User: The target is a transposase zinc-binding domain-containing protein from Actinobacteria bacterium 13_2_20CM_2_71_6, possibly just one domain of it. The binder is a nanobody.

Target sequence: MTGGFSGDTAAVNPIAEIFDFAGQVTGQPPTRVEIQLAVRAVCVHAAESWQHGMFCANCHVRFPCRLHRWGCRVLAAAGWSEETVAAVCADFRRTGCPPWELPPTESGTA

Starting nanobody: QVQLVESGGGLVQPGRSLRLSCAASGYTSNTYLMAWYRQAPGKQRELVASIFRSGIANYADSVKGRFTISRDNGKNTVYLQMNSLKPEDTAVYYCNVMIDDYWGQGTQVTVSS

Folding the sequences together gives this model.
């Protein structure tokens, strides 16, 4: 946390903070499956504009939700930029085609 | 088995050009998103450019206007045309299939007078 800004712009962009922090500190690199799960998380739990602000498309809480943040942390650790995450999410929203190769989540499946 | 093979690196003088290639094998269809990263000695690996299957490309600010990424979907191959090379571009360049996290072994680019 760095205070003392003239005019104090609060650091209200938690996504940018995730990419700055994770890019500087690396533990064990994420596995290929973790990367795919993270891609699904950021794409499914994407931002949606509503009358009163930005909300998670899946959770309906304020964006970014916990799963979107987690996905960003994993992808940042894998070397992705914030811009790349945003571009993949936008492409998924436009096309509806999942970029990941994971089985569908069990929803409505008996 | 997925395999990425980079080629085209070398030693060049500032202001010259190089063209890198990366062939992806072991896929039955075109890859969704391919990228070039680079890593200079003592620095973190950084994204240089990426390109979707559709042909939509993105670039790091440091290379915009000088580098062009392209792909040949028939060959599952991605290219990086590097013009107006600077000493700061010296690095090992790696090809990457971003969603699947497959990496090539890298090709050295050295820009020196």
């Amino acid at each position: 946390m760095t205070g003392g800004f003239s005019g104090d712009t609060a650091a209200v962009n938690p996504i940018a903070e995730i990419f700055d922090f994770a890019g500087q500190v690396t533990g064990q690199p994420p596995t290929r499956v973790e990367i795919q799960l993270a891609v699904r998380a950021v794409c499914v739990h994407a931002a949606e504009s509503w009358q009163h602000g930005m909300f998670c498309a899946n959770c309906h809480v304020r964006f970014p939700c916990r799963l979107h943040r987690w996905g960003c942390r994993v992808l940042a650790a894998a070397g992705w930029s914030e811009e790349t995450v945003a571009a993949v999410c936008a492409d998924f929203r436009r096309t509806g085609c999942p970029p990941w190769e994971l089985p569908p989540t069990e929803s409505g499946t008996a | 088995q997925v395999q990425l093979v980079e080629s085209g690196g070398g030693l060049v003088q500032p202001g010259r050009s190089l063209r890198l290639s990366c062939a992806a094998s072991g896929y039955t269809s075109n890859t969704y998103l391919m990228a070039w990263y680079r890593q200079a000695p003592g620095k973190q690996r950084e994204l240089v450019a990426s390109i979707f299957r559709s042909g939509i490309a993105n670039y790091a600010d440091s290379v915009k206007g000088r580098f062009t990424i392209s792909r040949d979907n028939g060959k599952n191959t991605v290219y990086l045309q590097m013009n107006s090379l600077k000493p700061e571009d010296t690095a090992v360049y790696y090809c990457n299939v971003m969603i699947d996290d497959y990496w090539g072994q890298g090709t050295q680019v050295t820009v020196s007078s």

What is the site like?

Model: It combines helices and loops, with hydrophobic patches among polar and charged residues. All structures and binding effects here are computed, not measured. Numbering runs sequentially along each chain, without an antibody scheme.

User: What does changing the binder's Phe52 to Trp, in CDR2, do?

Model: Predicted binding is much weaker. Phe52 rests against the target's Ala87, Val88 and Asp91, and the bulkier Trp yields no reliable pose, perhaps for lack of room.

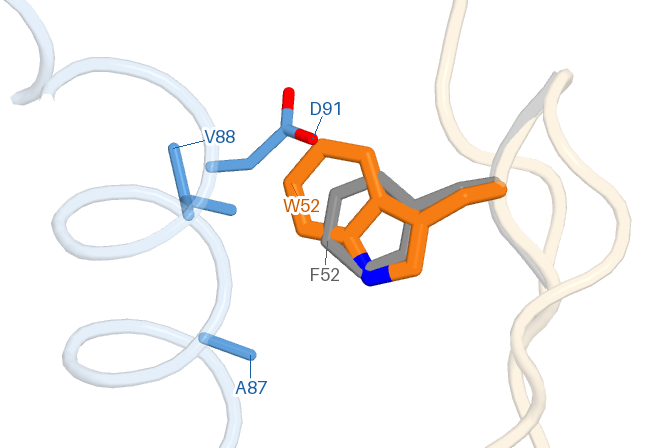
Phe52 to Trp, overlaid on the earlier pose by target Ala87, Val88 and Asp91, with the old side chain gray, the new orange and the target blue. The close-ups each come from a single predicted structure, whose polar contacts are dashed; the discussion ignores those that don't recur across predictions.

User: And Leu33 to Trp, in CDR1?

Model: This variant ranks far lower. Leu33 only grazes the target's Thr84 and Val88, yet with Trp the complex cannot be placed confidently. The double ring may be too large.

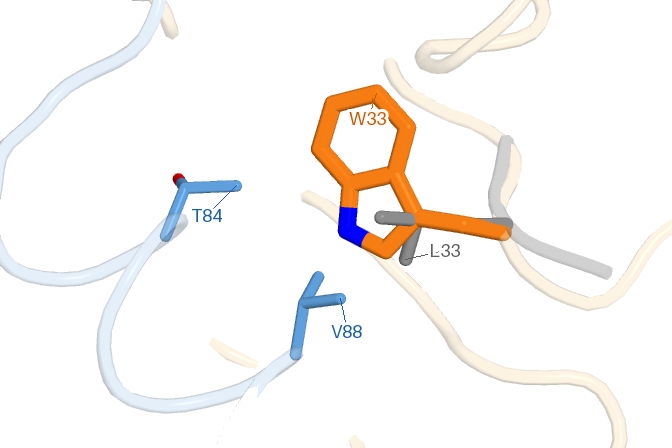
Leu33 to Trp, overlaid on the earlier pose by target Thr84 and Val88.

User: Ile56 to Thr, in CDR2?

Model: It is predicted to boost binding, making this the best design so far. Ile56 hardly reaches the target's Arg94, whereas Thr hydrogen-bonds to it, so a polar group seems to suit that charged neighbor. Binder Asn30 also gains a hydrogen bond to the target's Pro99 backbone.

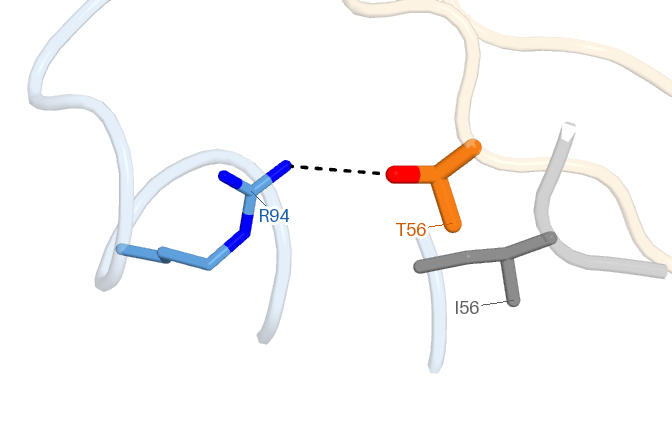
Ile56 to Thr beside target Arg94.

User: With Thr56 in place, what about Leu33 to Val?

Model: Predicted binding is weaker. Leu33 brushes the target's Trp80, Thr84 and Val88, while Val seems too short to stay in touch. The pose shifts, and binder Gly26 and Tyr27 gain contacts, but Asn30 and Asp100 lose hydrogen bonds to target Pro99 and Gln36.

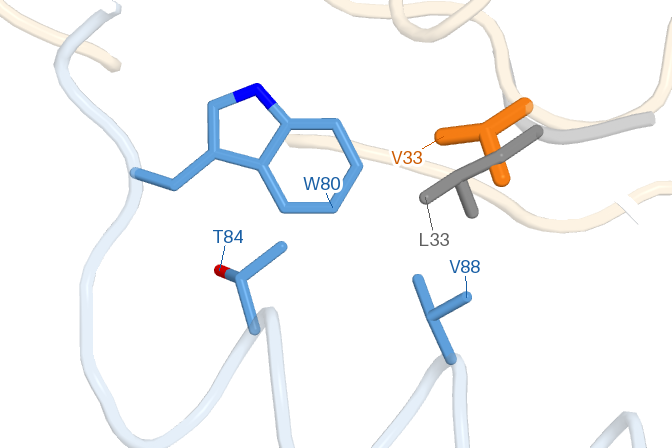
Leu33 to Val near target Trp80, Thr84 and Val88.

User: Thr28 to Gln, in CDR1?

Model: The ranking is about the same, so Thr28 stays. Thr lies against the target's Glu106, while Gln touches its Thr105 and hydrogen-bonds to that backbone. In the shifted pose, binder Tyr37 gains a hydrogen bond to target Gly79 while Asn30 and Asp100 each lose one, so the effects may cancel.

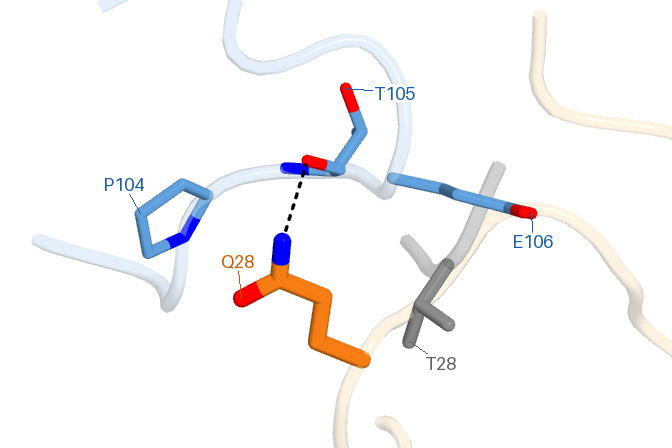
Thr28 to Gln by target Pro104, Thr105 and Glu106, with the old binder overlaid on the new pose.

User: Tyr102 to Leu, in CDR3?

Model: That ranks lower. The tyrosine lies against the target's Arg32, a common pairing of aromatic ring and arginine, and Leu makes no lasting contact. The pose moves, costing binder Asn30, Asp100 and Asp101 hydrogen bonds.

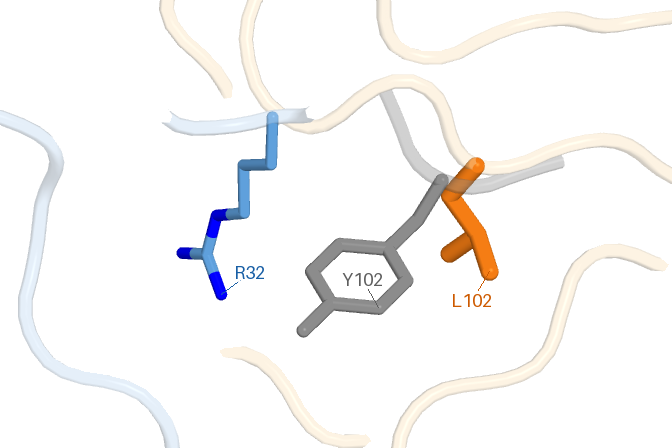
Tyr102 to Leu beside target Arg32.

User: Tyr32 to Phe, in CDR1?

Model: This is predicted to diminish binding sharply. Binder Tyr32 hydrogen-bonds to the target's Asp91 and nestles against Asp91 and Pro99. Phe lacks only the hydroxyl yet gives no dependable pose, which suggests that bond is an anchor.

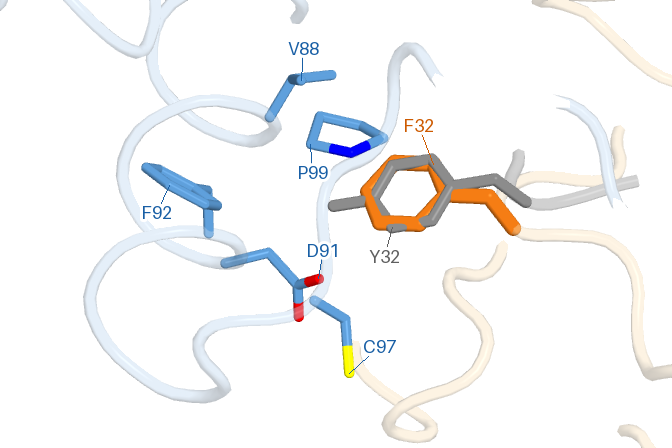
Tyr32 to Phe near target Val88, Asp91 and Pro99.

User: Tyr102 to Val?

Model: Predicted binding is weaker. Val loses the contact with the target's Arg32, and binder Asp101 loses its backbone hydrogen bond to that arginine. Neither aliphatic side chain appears to replace the ring.

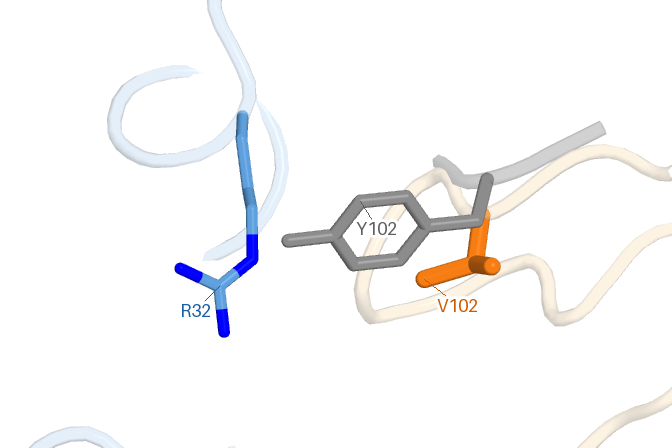
Tyr102 to Val beside target Arg32.

User: Thr31 to Ser, in CDR1?

Model: The variant ranks lower. Thr31 hydrogen-bonds to the target's Glu106 through both backbone and side chain. Ser keeps a hydroxyl but holds no steady contact, the pose shifts, and binder Asn30 loses its bond to target Pro99. Threonine's methyl may help orient the residue.

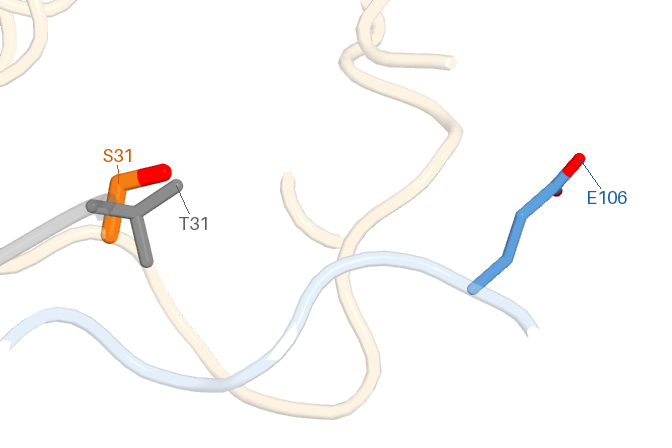
Thr31 to Ser beside target Glu106.

User: Phe52 to Tyr?

Model: Predicted binding is far weaker. Where Phe meets the target's Ala87, Val88 and Asp91, Tyr produces no trustworthy pose. Like Trp, it adds bulk and a polar group, which this spot may not accommodate.

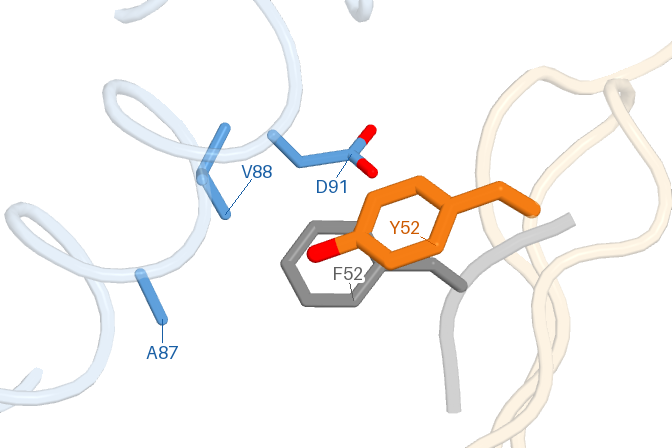
Phe52 to Tyr near target Ala87, Val88 and Asp91.

User: Tyr32 to Gln?

Model: It ranks much lower. Gln can donate hydrogen bonds, but no convincing pose emerges. It probably cannot reproduce how the tyrosine both bonds to the target's Asp91 and covers Pro99.

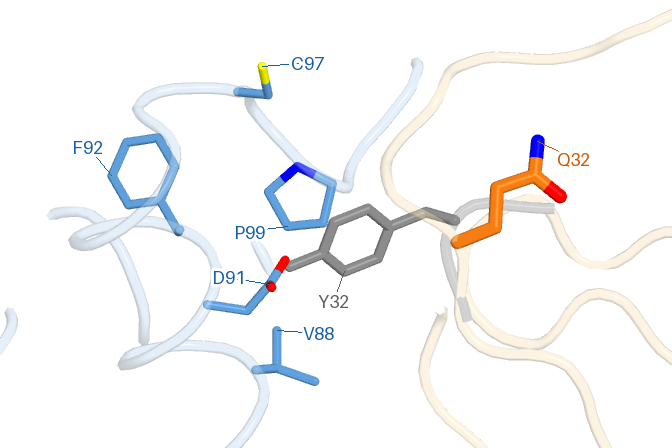
Tyr32 to Gln near target Val88, Asp91 and Pro99.

User: Tyr32 to Ile?

Model: Predicted binding is again much weaker, and the pose is uncertain. Ile offers hydrophobic surface but nothing to bond with the target's Asp91. Together, the replacements imply that both ring and hydroxyl matter.

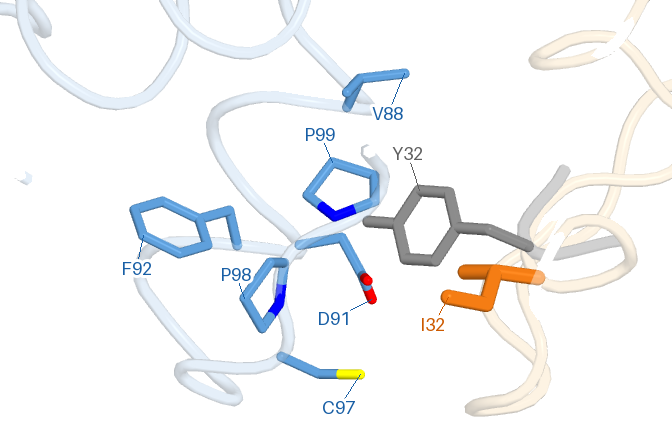
Tyr32 to Ile near target Val88, Asp91 and Pro99.

User: Asp101 to Asn, in CDR3?

Model: Predicted binding is stronger, and this becomes the best design so far. Asn keeps the contact with the target's Ile35 but loses the backbone hydrogen bond to Arg32. As the pose shifts, binder Tyr37 touches and hydrogen-bonds to target Gly79, while Asn30 and Asp100 lose bonds. This mixed exchange doesn't explain the gain, though a neutral amide may sit more easily against hydrophobic Ile35.

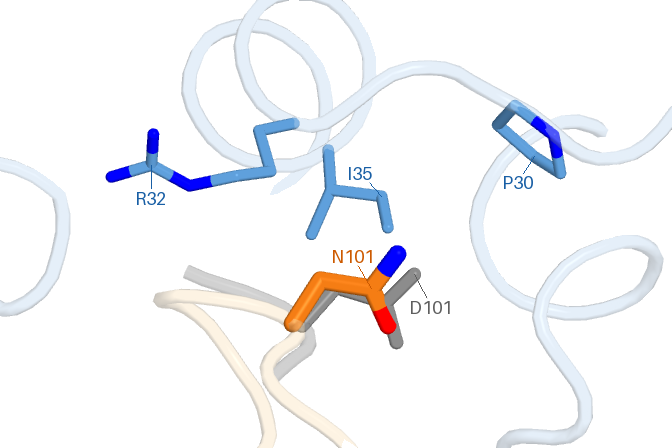
Asp101 to Asn near target Pro30, Arg32 and Ile35.

User: Carrying Thr56 and Asn101, what about Tyr27 to Leu, in CDR1?

Model: The change is predicted to diminish binding. Both side chains touch the target's Thr105, and binder Leu33 even gains contact with target Trp80, so the contacts leave the drop unexplained.

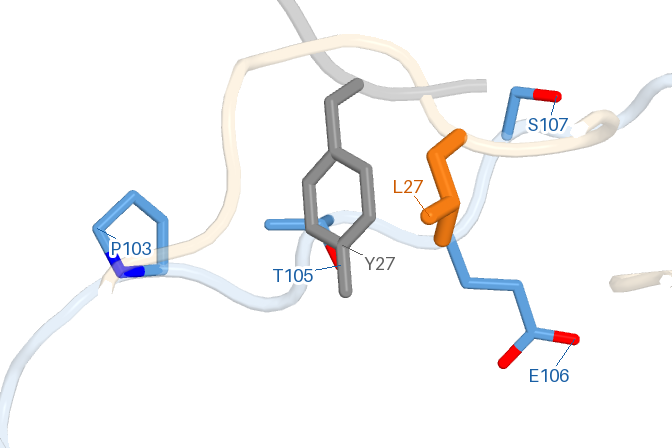
Tyr27 to Leu near target Pro103, Thr105 and Glu106.

User: Asp100 to Ser, in CDR3?

Model: This one ranks lower. The backbone hydrogen bond to the target's Arg32 survives, but Ser loses the contact with target Leu102, although binder Leu33 gains one with Trp80. Aspartate's extra reach, or its charge near the arginine, may be useful.

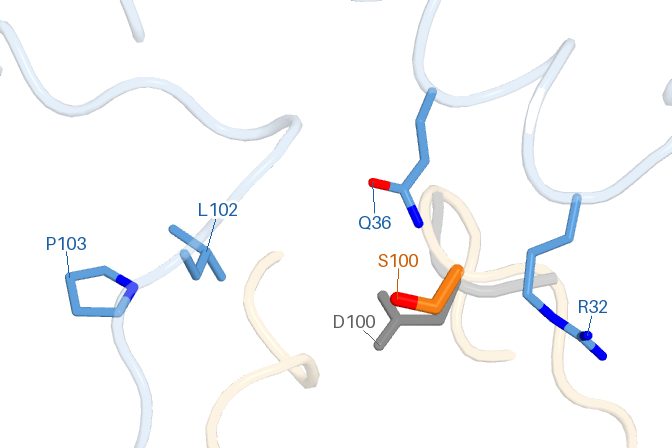
Asp100 to Ser near target Arg32, Gln36 and Leu102.

User: Phe52 to Leu?

Model: It ranks higher and is now the best design so far. Leu touches the same target residues as Phe: Ala87, Val88 and Asp91. The pose adjusts, binder Leu33 settles against target Trp80 and Thr84, and Asn30 regains its bond to Pro99. Given the Trp and Tyr results, a smaller hydrophobic side chain plausibly lets the surfaces fit more closely.

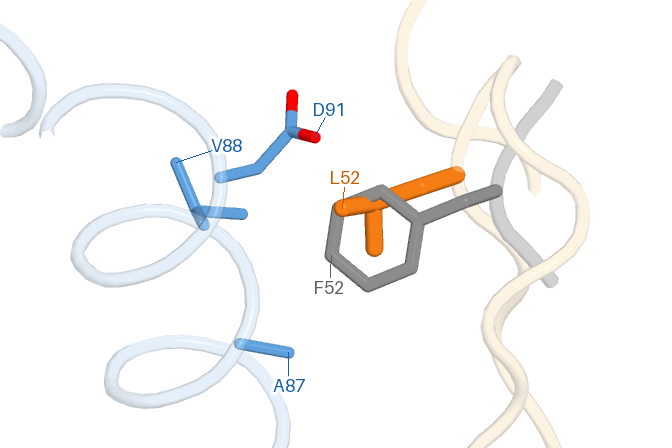
Phe52 to Leu near target Ala87, Val88 and Asp91.

User: With Leu52 kept, what about Asn101 to Lys?

Model: Predicted binding is weaker. Asn rests on the target's Ile35, whereas Lys only skims Arg32, whose like charge may repel it. The pose shifts, with binder Gly26 and Tyr27 gaining contacts and Asn30 and Asp100 losing hydrogen bonds.

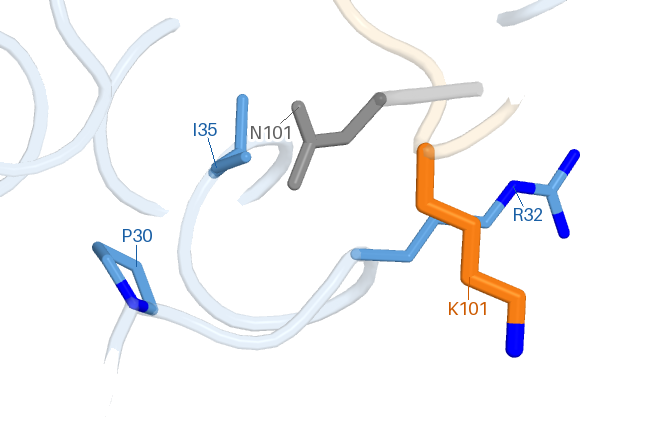
Asn101 to Lys near target Pro30, Arg32 and Ile35.

User: Which design comes out best overall?

Model: The one combining Ile56 to Thr, Asp101 to Asn and Phe52 to Leu. It ranks far higher than the start, and its predicted interface is confident.

Final nanobody: QVQLVESGGGLVQPGRSLRLSCAASGYTSNTYLMAWYRQAPGKQRELVASILRSGTANYADSVKGRFTISRDNGKNTVYLQMNSLKPEDTAVYYCNVMIDNYWGQGTQVTVSS

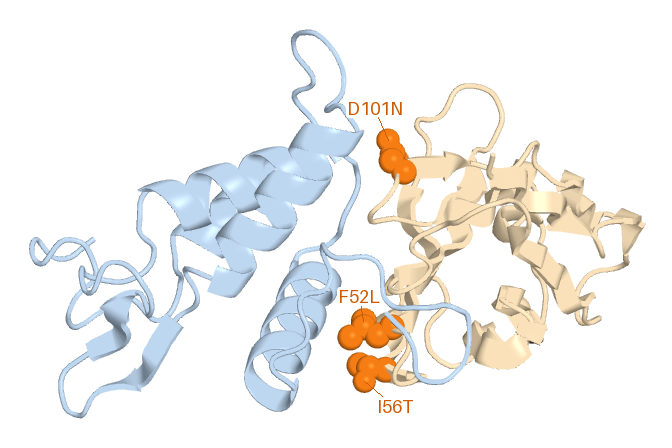
The whole final complex, with the target pale blue, the binder pale orange and the changed side chains as orange spheres.

User: So what does this target want from a binder?

Model: The predictions favor a tyrosine at binder position 32, bonding to the target's Asp91 and covering Val88 and Pro99. They favor medium-sized hydrophobic side chains nearby: Leu52 against target Ala87, Val88 and Asp91, and Leu33 against Trp80, Thr84 and Val88. Binder Met98 and Ile99 also cover target Trp80, and Tyr37 bonds to the Gly79 backbone, though these positions go untested.

In CDR3, they favor Asp100 by the target's Gln36, neutral Asn101 on Ile35 and aromatic Tyr102 on Arg32. Binder Tyr27, Thr31 and Thr56 are also preferred, although the bond from Thr56 to target Arg94 is not among the final design's contacts.

On these predictions, avoid replacing Tyr32, enlarging position 52, putting Trp or Val at 33, placing a charge at 101, or swapping the ring at 102 for an aliphatic side chain.